# Shaping a nanobody against a LexA DNA-binding domain

The target is a LexA repressor DNA-binding domain-containing protein from Comamonadaceae, and the binder is a 122-residue nanobody. None of these designs has been made or assayed, so every structure and every effect on binding is a computed prediction.

Target sequence: MRAPSERSLQVLAFMREFLAENDQLPPACVIAKHFGWASANAAQEHINSLRGHGLVETNACGKLRFVRATPNATE

Starting nanobody: QVQLVESGGGVVQAGGSLRLSCAASGSGFRILTMAWYRQAPGNVRRLVAAIFVVDGKTNYEDSVRGRFTISRDNAENTVSLQMNSLKPEDTAIYYCNVFAWNEQNFAIDDSWGQGTQVTVSS

This is the structural model for those sequences.
């Protein structure tokens, strides 16, 4: 069983919507504000879980992006 | 992969209405968001409206807010876009988008319809 938690999937969905509006993924503080969490640490834990599931990564500048290089997604 | 069937496009006079519909089918996925995008000639594809499946929250591009309504049929994984008070600048190819978690391969499934033309004449 390797599915992310339901809350982590909700975070992923917010990240996709934020990307569609802003051309970049949201930082942890924006995620926390959206979900009403007191600190960015809770959002960072979900980001870390999504990274562990291979769904998001950081680029060379340390910014978040969705994991790339699936041929089906781009063709 | 999620299979998408779009319908409802066409030609309409300014001030008129159209309703777009998109049915998602397939098994082994959990839909996270459903959305409509549009692409006018010479422009990039842009978000028009989105709906989050878990809580039903919606988001609209500013230029369509108050005129367009996105809705989802909970039982059938169907998303609709009711477009009222149409303007010539709404002319575009409209694309259905489904953002889903694929339970079988544990990956994101970001699926697009083939597009339906909406043309608003003055």
């Amino acid at each position: 069983m390797r599915a992310p938690s339901e809350r982590s999937l909700q975070v992923l969905a917010f990240m996709r919507e934020f990307l569609a509006e802003n051309d970049q993924l949201p930082p942890a503080c924006v995620i926390a504000k959206h979900f009403g969490w007191a600190s960015a640490n809770a959002a960072q834990e979900h980001i870390n879980s999504l990274r562990g599931h291979g769904l998001v990564e950081t680029n060379a500048c340390g910014k978040l992006r969705f994991v790339r290089a699936t041929p089906n997604a781009t063709e | 992969q999620v299979q998408l069937v779009e319908s409802g496009g066409g030609v309409v006079q300014a001030g008129g209405s159209l309703r777009l519909s998109c049915a998602a089918s397939g098994s082994g996925f959990r839909i996270l968001t459903m959305a409509w995008y549009r692409q006018a000639p010479g422009n990039v594809r842009r978000l028009v409206a989105a709906i989050f499946v878990v809580d039903g929250k919606t988001n609209y591009e500013d230029s369509v807010r108050g005129r367009f309504t996105i809705s989802r049929d909970n039982a059938e994984n169907t998303v609709s876009l009711q477009m009222n008070s149409l303007k010539p600048e709404d002319t575009a190819i409209y694309y259905c988008n489904v953002f889903a978690w694929n339970e079988q391969n544990f990956a994101i499934d970001d699926s697009w319809g083939q597009g339906t033309q909406v043309t608003v004449s003055s």

Residues are numbered sequentially along each chain, without an antibody numbering scheme.

The starting design lies along a helix near the target's N-terminus. Its CDR3 loop rests Phe99 against the target's Leu12, Ala13 and Arg16, and reaches toward the start of the target chain with Trp101 and Phe106. The binder's Tyr37, Asn97 and Asp110 all make polar contacts with that same arginine. CDR2 covers the target's Gln10, Phe14, Glu17 and Glu21, while Arg30 in CDR1 pairs with the target's Glu6. Each variant makes one substitution in the best design so far and is compared with it.

1. I108A shortens a CDR3 isoleucine that packs against the target's Leu12. The substitution is predicted to be harmless but no help, and Ile108 stays. The alanine only grazes the target's Leu12 and Leu55, while the binder's Lys57 gains a hydrogen bond to the backbone of the target's His34. Either the lost packing matters little here, or the new bond offsets it.

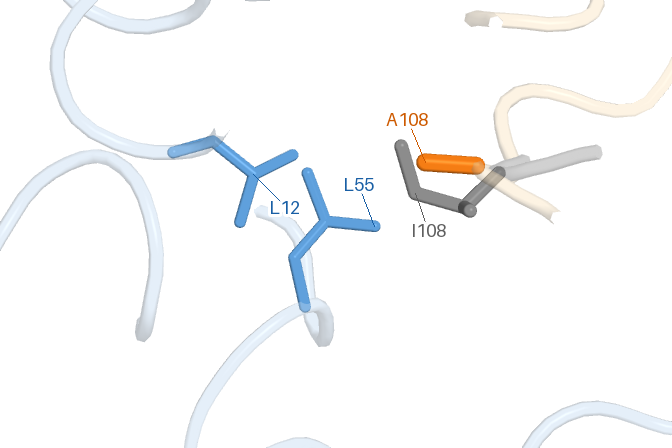
I108A beside the target's Leu12 and Leu55, with the old side chain in gray, the new one in orange and target residues in blue. Throughout, dashed lines are the polar contacts of just the one model drawn; the text counts only contacts that most of the models share.

2. R30G removes the CDR1 side chain that forms a salt bridge with the target's Glu6 and leans on its Leu9. Predicted affinity holds about level, and Arg30 is retained. Glycine makes no lasting contact, but the binder's Leu32, Val54 and Phe106 pick up the target's Leu12, Glu6 and Ala3, respectively. The salt bridge seems dispensable, perhaps because other packing compensates.

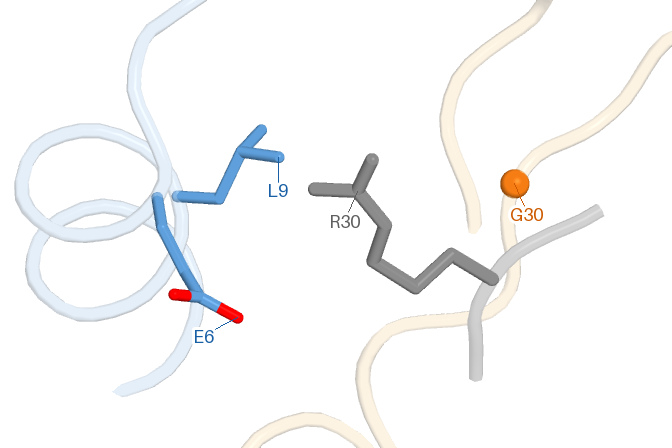
R30G with the target's Glu6 and Leu9.

3. F99L trades the CDR3 ring lying on the target's Leu12, Ala13 and Arg16 for a branched aliphatic side chain. It is computed to be unfavorable. Leucine keeps Arg16 but loses Leu12 and Ala13, which suggests that it cannot cover as much of the helix as the flat ring does.

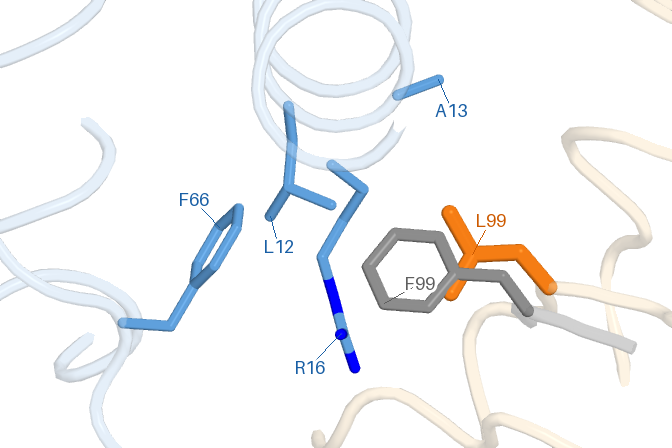
F99L with the target's Leu12, Ala13, Arg16 and Phe66.

4. F99M offers the same patch of Leu12, Ala13 and Arg16 a flexible, unbranched side chain. Predicted affinity falls sharply, and the model no longer places the nanobody with confidence. There are no reliable contacts to read, but hydrophobic character alone appears insufficient at this position.

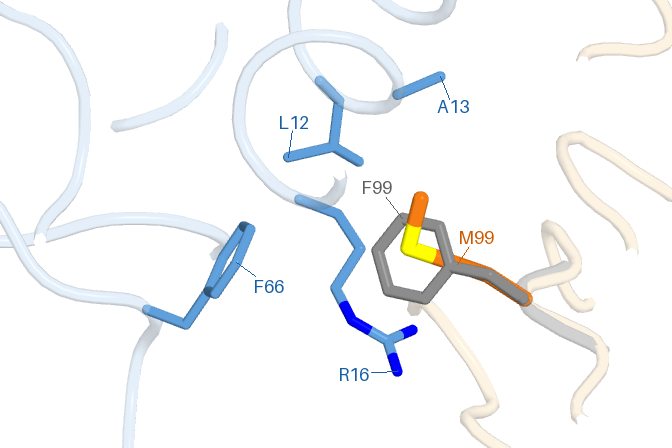
F99M laid onto the earlier design's pose, with the target's Leu12, Ala13, Arg16 and Phe66.

5. A50R puts a long, positive side chain in CDR2, where alanine just brushes the target's Glu17. This is predicted to be harmful, and the binding pose becomes uncertain. Pairing with the glutamate looks plausible on paper, but arginine may not fit, and it would bring its charge close to the target's Arg16.

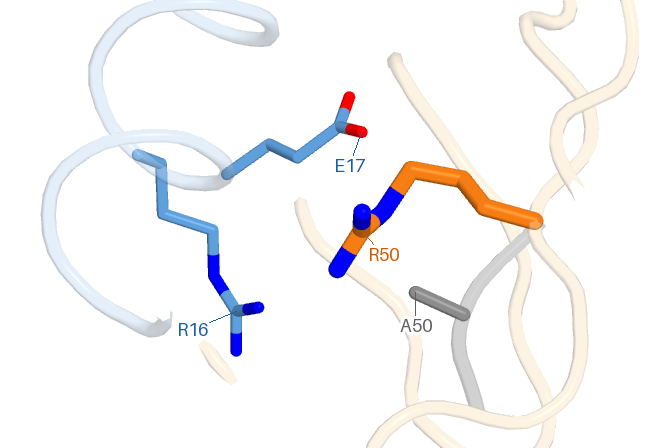
A50R with the target's Arg16 and Glu17.

6. F99D replaces the phenylalanine on the target's Leu12, Ala13 and Arg16 with a short acid. The variant is computed to be strongly unfavorable and has no dependable pose. Any attraction to Arg16 probably cannot repay the cost of losing the ring and setting a charge against a nonpolar patch.

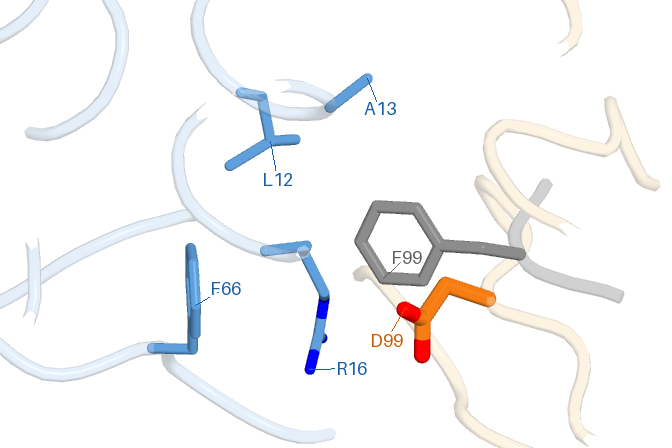
F99D with the target's Leu12, Ala13, Arg16 and Phe66.

7. N97W swaps a small CDR3 amide, hydrogen-bonded to the target's Arg16, for the largest aromatic side chain. Predicted affinity drops steeply, with no convincing docked arrangement. Tryptophan lacks the oxygen that accepts that bond, and it may also crowd the other binder residues gathered around the arginine.

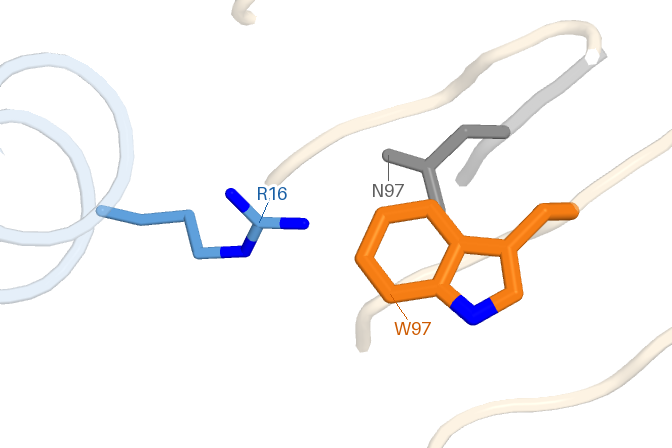
N97W with the target's Arg16.

8. W101Y changes the CDR3 aromatic that sits among the target's Ala3, Pro4, Leu9 and Leu55. The substitution is predicted to be helpful, and this variant becomes the best design so far. Tyrosine touches the same residues, while the binder's Ile108 now also reaches the target's Leu55 and Phe66. The smaller ring may let the loop settle closer to this hydrophobic surface.

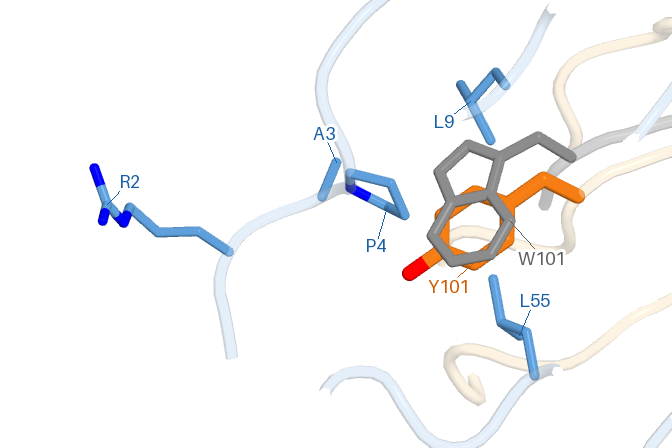
W101Y with the target's Arg2, Ala3, Pro4, Leu9 and Leu55.

9. F99W enlarges the ring at position 99, which in the Tyr101 design contacts the target's Phe66 as well as Leu12, Ala13 and Arg16. It is predicted to be very harmful, and the model cannot settle on a trustworthy complex. Aromatic character is preserved, so the likely problem is the size or shape of the double ring.

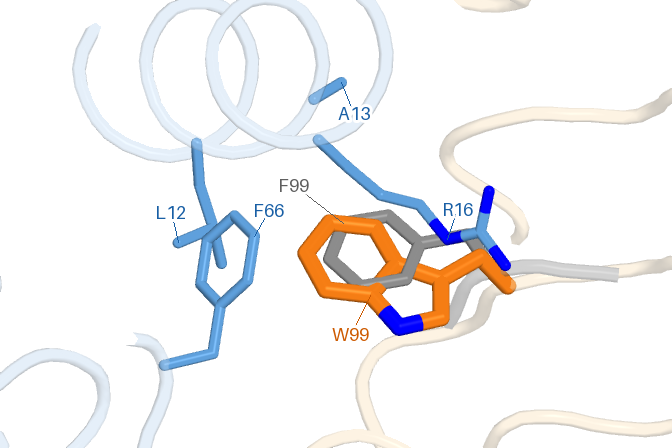
F99W with the target's Leu12, Ala13, Arg16 and Phe66.

10. V54F places a ring in CDR2, where valine currently touches the target's Glu6 and Gln10. Predicted affinity rises, and Phe54 is carried forward alongside Tyr101. The phenylalanine packs on Gln10 alone, and the binder's Thr33 gains packing and a hydrogen bond with the target's Glu17. A larger side chain may cover the glutamine better, although the benefit could also come from the adjustment at Thr33.

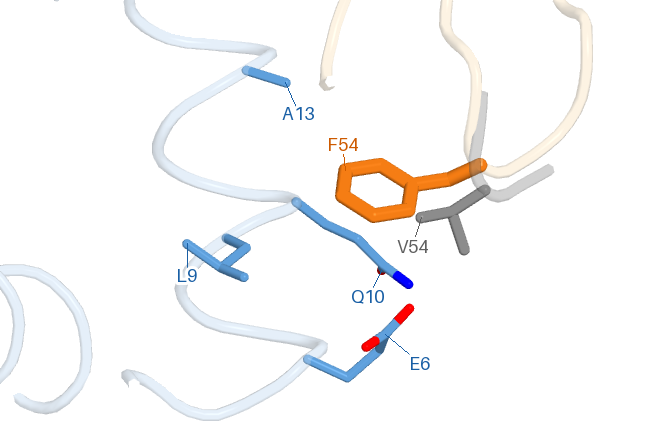
V54F with the target's Glu6, Leu9, Gln10 and Ala13.

11. F99W is tried again with Phe54 in place, and with Phe99 still on the target's Leu12, Ala13, Arg16 and Phe66. The result is computed to be highly unfavorable. This time there is a pose to inspect: tryptophan keeps those partners, but CDR1 pays. The binder's Arg30 loses its salt bridge to Glu6, Thr33 stops packing on Glu17, and Leu32 shifts from the target's Leu12 to Leu9. The extra bulk seems to disturb the surrounding fit, even though the residue's own contacts look intact.

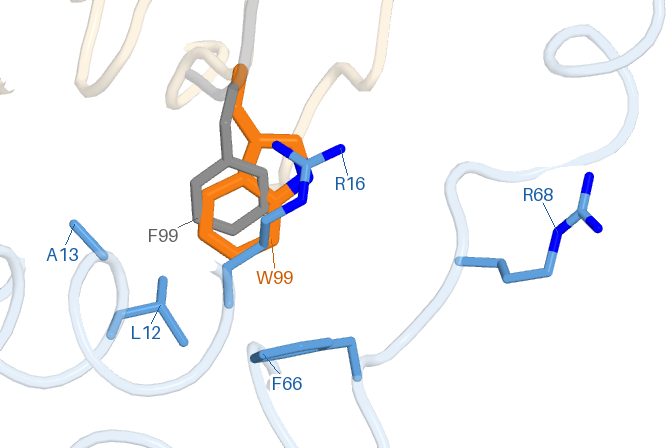
F99W in the Phe54 design, with the target's Leu12, Ala13, Arg16, Phe66 and Arg68.

12. I108L moves the branch point of the side chain that now packs on the target's Leu12, Leu55 and Phe66. The change is computed to be neutral, so isoleucine remains. Leucine meets the same residues, although the binder's Phe99 loses touch with the target's Ala13. Together with the earlier alanine, this suggests a forgiving position.

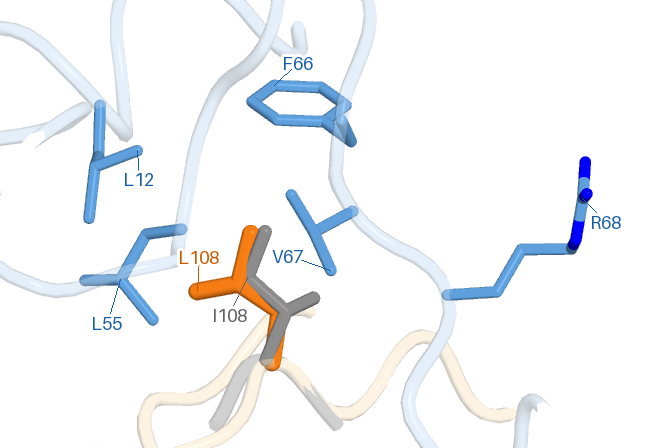
I108L with the target's Leu12, Leu55, Phe66, Val67 and Arg68.

13. T33L replaces a CDR1 threonine that packs on the target's Ala13 and Glu17 and hydrogen-bonds to the latter. It is computed to be favorable, and Leu33 joins Tyr101 and Phe54 in the best design so far. Leucine lies against the target's Arg16 and Glu17, and the binder's Asn59 takes over hydrogen bonding to that glutamate. The binder's Leu47 gains the target's Ala20, Leu32 moves from Leu12 to Leu9, and Phe106 leaves Met1. Charged side chains have nonpolar stems, and leucine probably benefits from covering these while their tips pair with other residues.

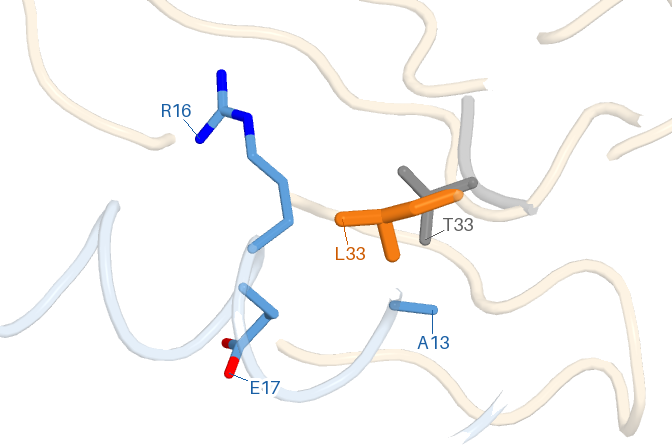
T33L with the target's Ala13, Arg16 and Glu17.

14. F54L exchanges the CDR2 ring on the target's Gln10 for leucine. Predicted affinity barely moves, and Phe54 is kept. Leucine contacts both Leu9 and Gln10 of the target, while the binder's Phe106 lets go of Arg2. The earlier gain over valine may therefore reflect hydrophobic reach more than aromaticity.

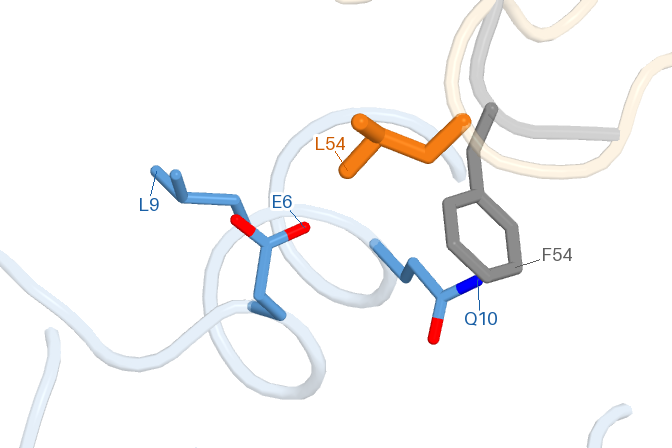
F54L with the target's Glu6, Leu9 and Gln10.

15. F106H puts a smaller, more polar ring where CDR3 meets the target's Arg2. The substitution is predicted to be harmless, with no advantage to carry forward. Histidine rests on the target's Met1 instead, and the binder's Tyr101 regains a contact with Ala3. The end of the target chain is probably mobile enough to accept either ring.

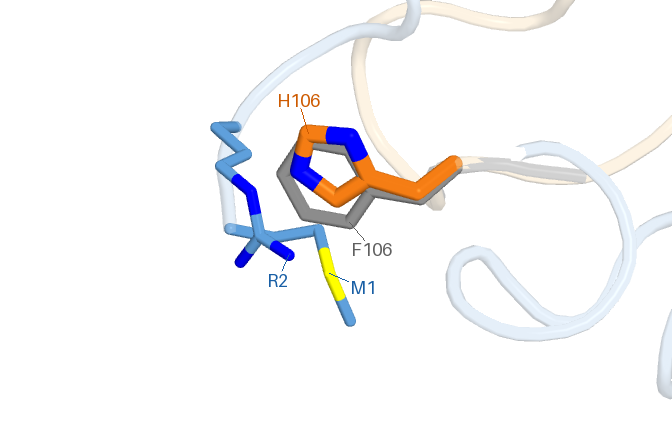
F106H with the target's Met1 and Arg2.

16. Q104G strips the side chain from a CDR3 glutamine that has no persistent contact with the target. It is computed to make little difference, and Gln104 stays. Glycine makes no lasting contact either, consistent with a position that contributes little to the interface.

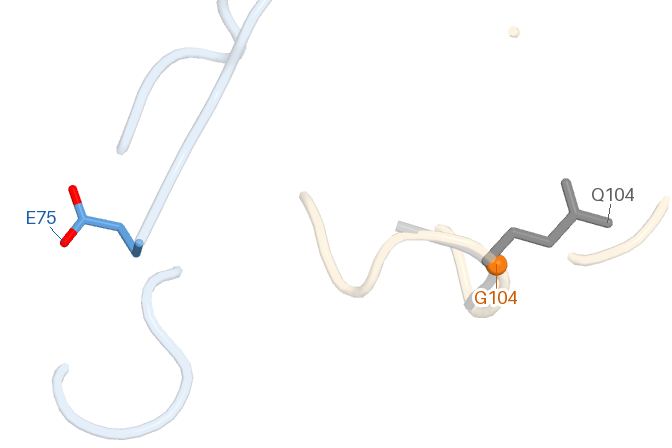
Q104G with the target's Glu75.

17. F99G deletes the side chain spanning the target's Leu12, Ala13, Arg16 and Phe66. Predicted affinity falls a long way, and the nanobody's placement becomes unreliable. Removing the ring would leave a gap in the middle of the interface and might also loosen CDR3.

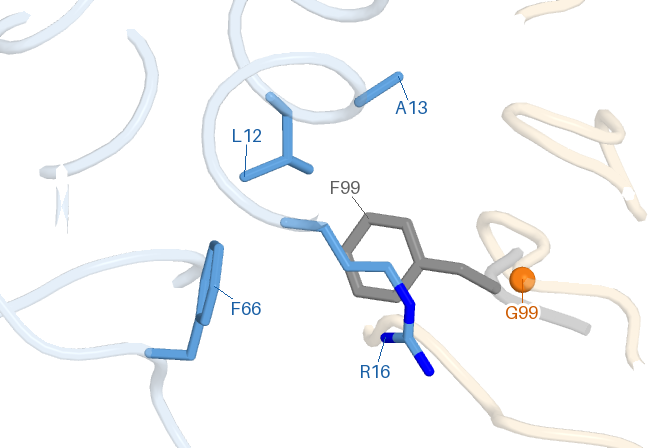
F99G with the target's Leu12, Ala13, Arg16 and Phe66.

18. L32V shortens the CDR1 leucine that packs against the target's Leu9. This variant is predicted to be harmful. Valine touches the target's Ala13 instead, and the binder's Phe99 loses that contact. The salt bridge from the binder's Arg30 to Glu6 also goes, and Phe106 slides from the target's Arg2 to Met1. Since removing Arg30 was tolerated earlier, the likelier cause is poorer hydrophobic packing along the helix.

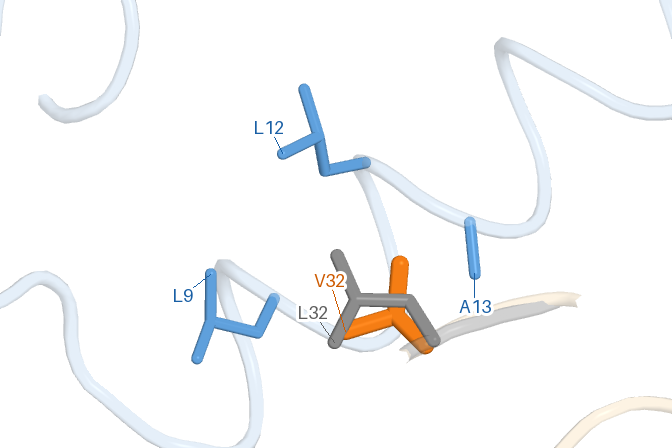
L32V with the target's Leu9, Leu12 and Ala13.

19. D110W substitutes a large ring for the CDR3 aspartate that packs on the target's Arg16 and forms a salt bridge with it. The exchange is computed to be unfavorable. Tryptophan spreads across the target's Arg16, Phe66 and Arg68, but the salt bridge is gone and the binder's Phe106 loses Arg2. Broader packing apparently does not replace a charged partner for Arg16.

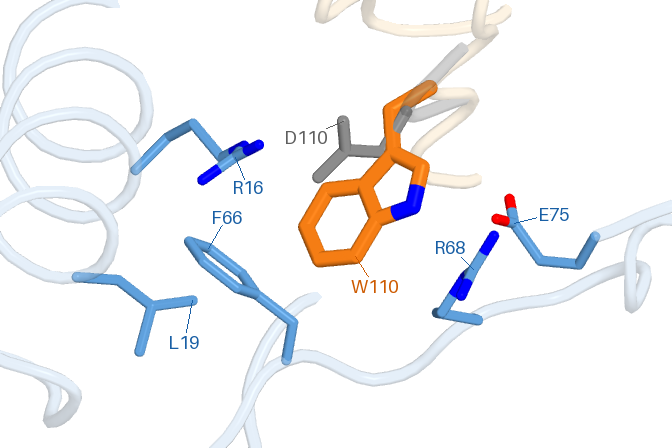
D110W with the target's Arg16, Leu19, Phe66, Arg68 and Glu75.

The best design overall is variant 13, which combines W101Y, V54F and T33L. Its predicted affinity is far higher than that of the starting nanobody, and its interface is modelled with confidence.

Final nanobody: QVQLVESGGGVVQAGGSLRLSCAASGSGFRILLMAWYRQAPGNVRRLVAAIFVFDGKTNYEDSVRGRFTISRDNAENTVSLQMNSLKPEDTAIYYCNVFAYNEQNFAIDDSWGQGTQVTVSS

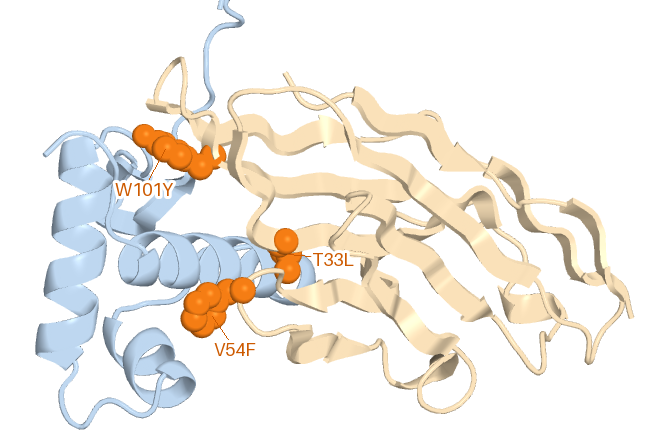
The final complex, with the target in pale blue, the binder in pale orange and the side chains that differ from the start as orange spheres.

## What this target wants from a binder

The predictions favor an interface built around the target's Arg16 and the nonpolar patch beside it, formed by Leu12, Ala13 and Phe66. That patch calls for phenylalanine at binder position 99: leucine is predicted to be harmful there, and methionine, aspartate, glycine and tryptophan much more so. Arg16 itself is best served by polar partners, with hydrogen bonds from the binder's Tyr37 and Asn97 and a salt bridge from Asp110.

Around this core, the predictions favor hydrophobic side chains of the proper size. On the binder, that means tyrosine over tryptophan at 101, facing the target's Pro4, Leu9 and Leu55, and phenylalanine or leucine at 54, over Gln10. It also means leucine at 33, across the stems of Arg16 and Glu17, and leucine over valine at 32, reaching Leu9. Binder positions 30, 104, 106 and 108 tolerate the substitutions tried, with no predicted gain.

The changes to avoid, by these predictions, are replacing Phe99, trading Asn97 or Asp110 for a bulky ring, shortening Leu32 and putting arginine in place of Ala50.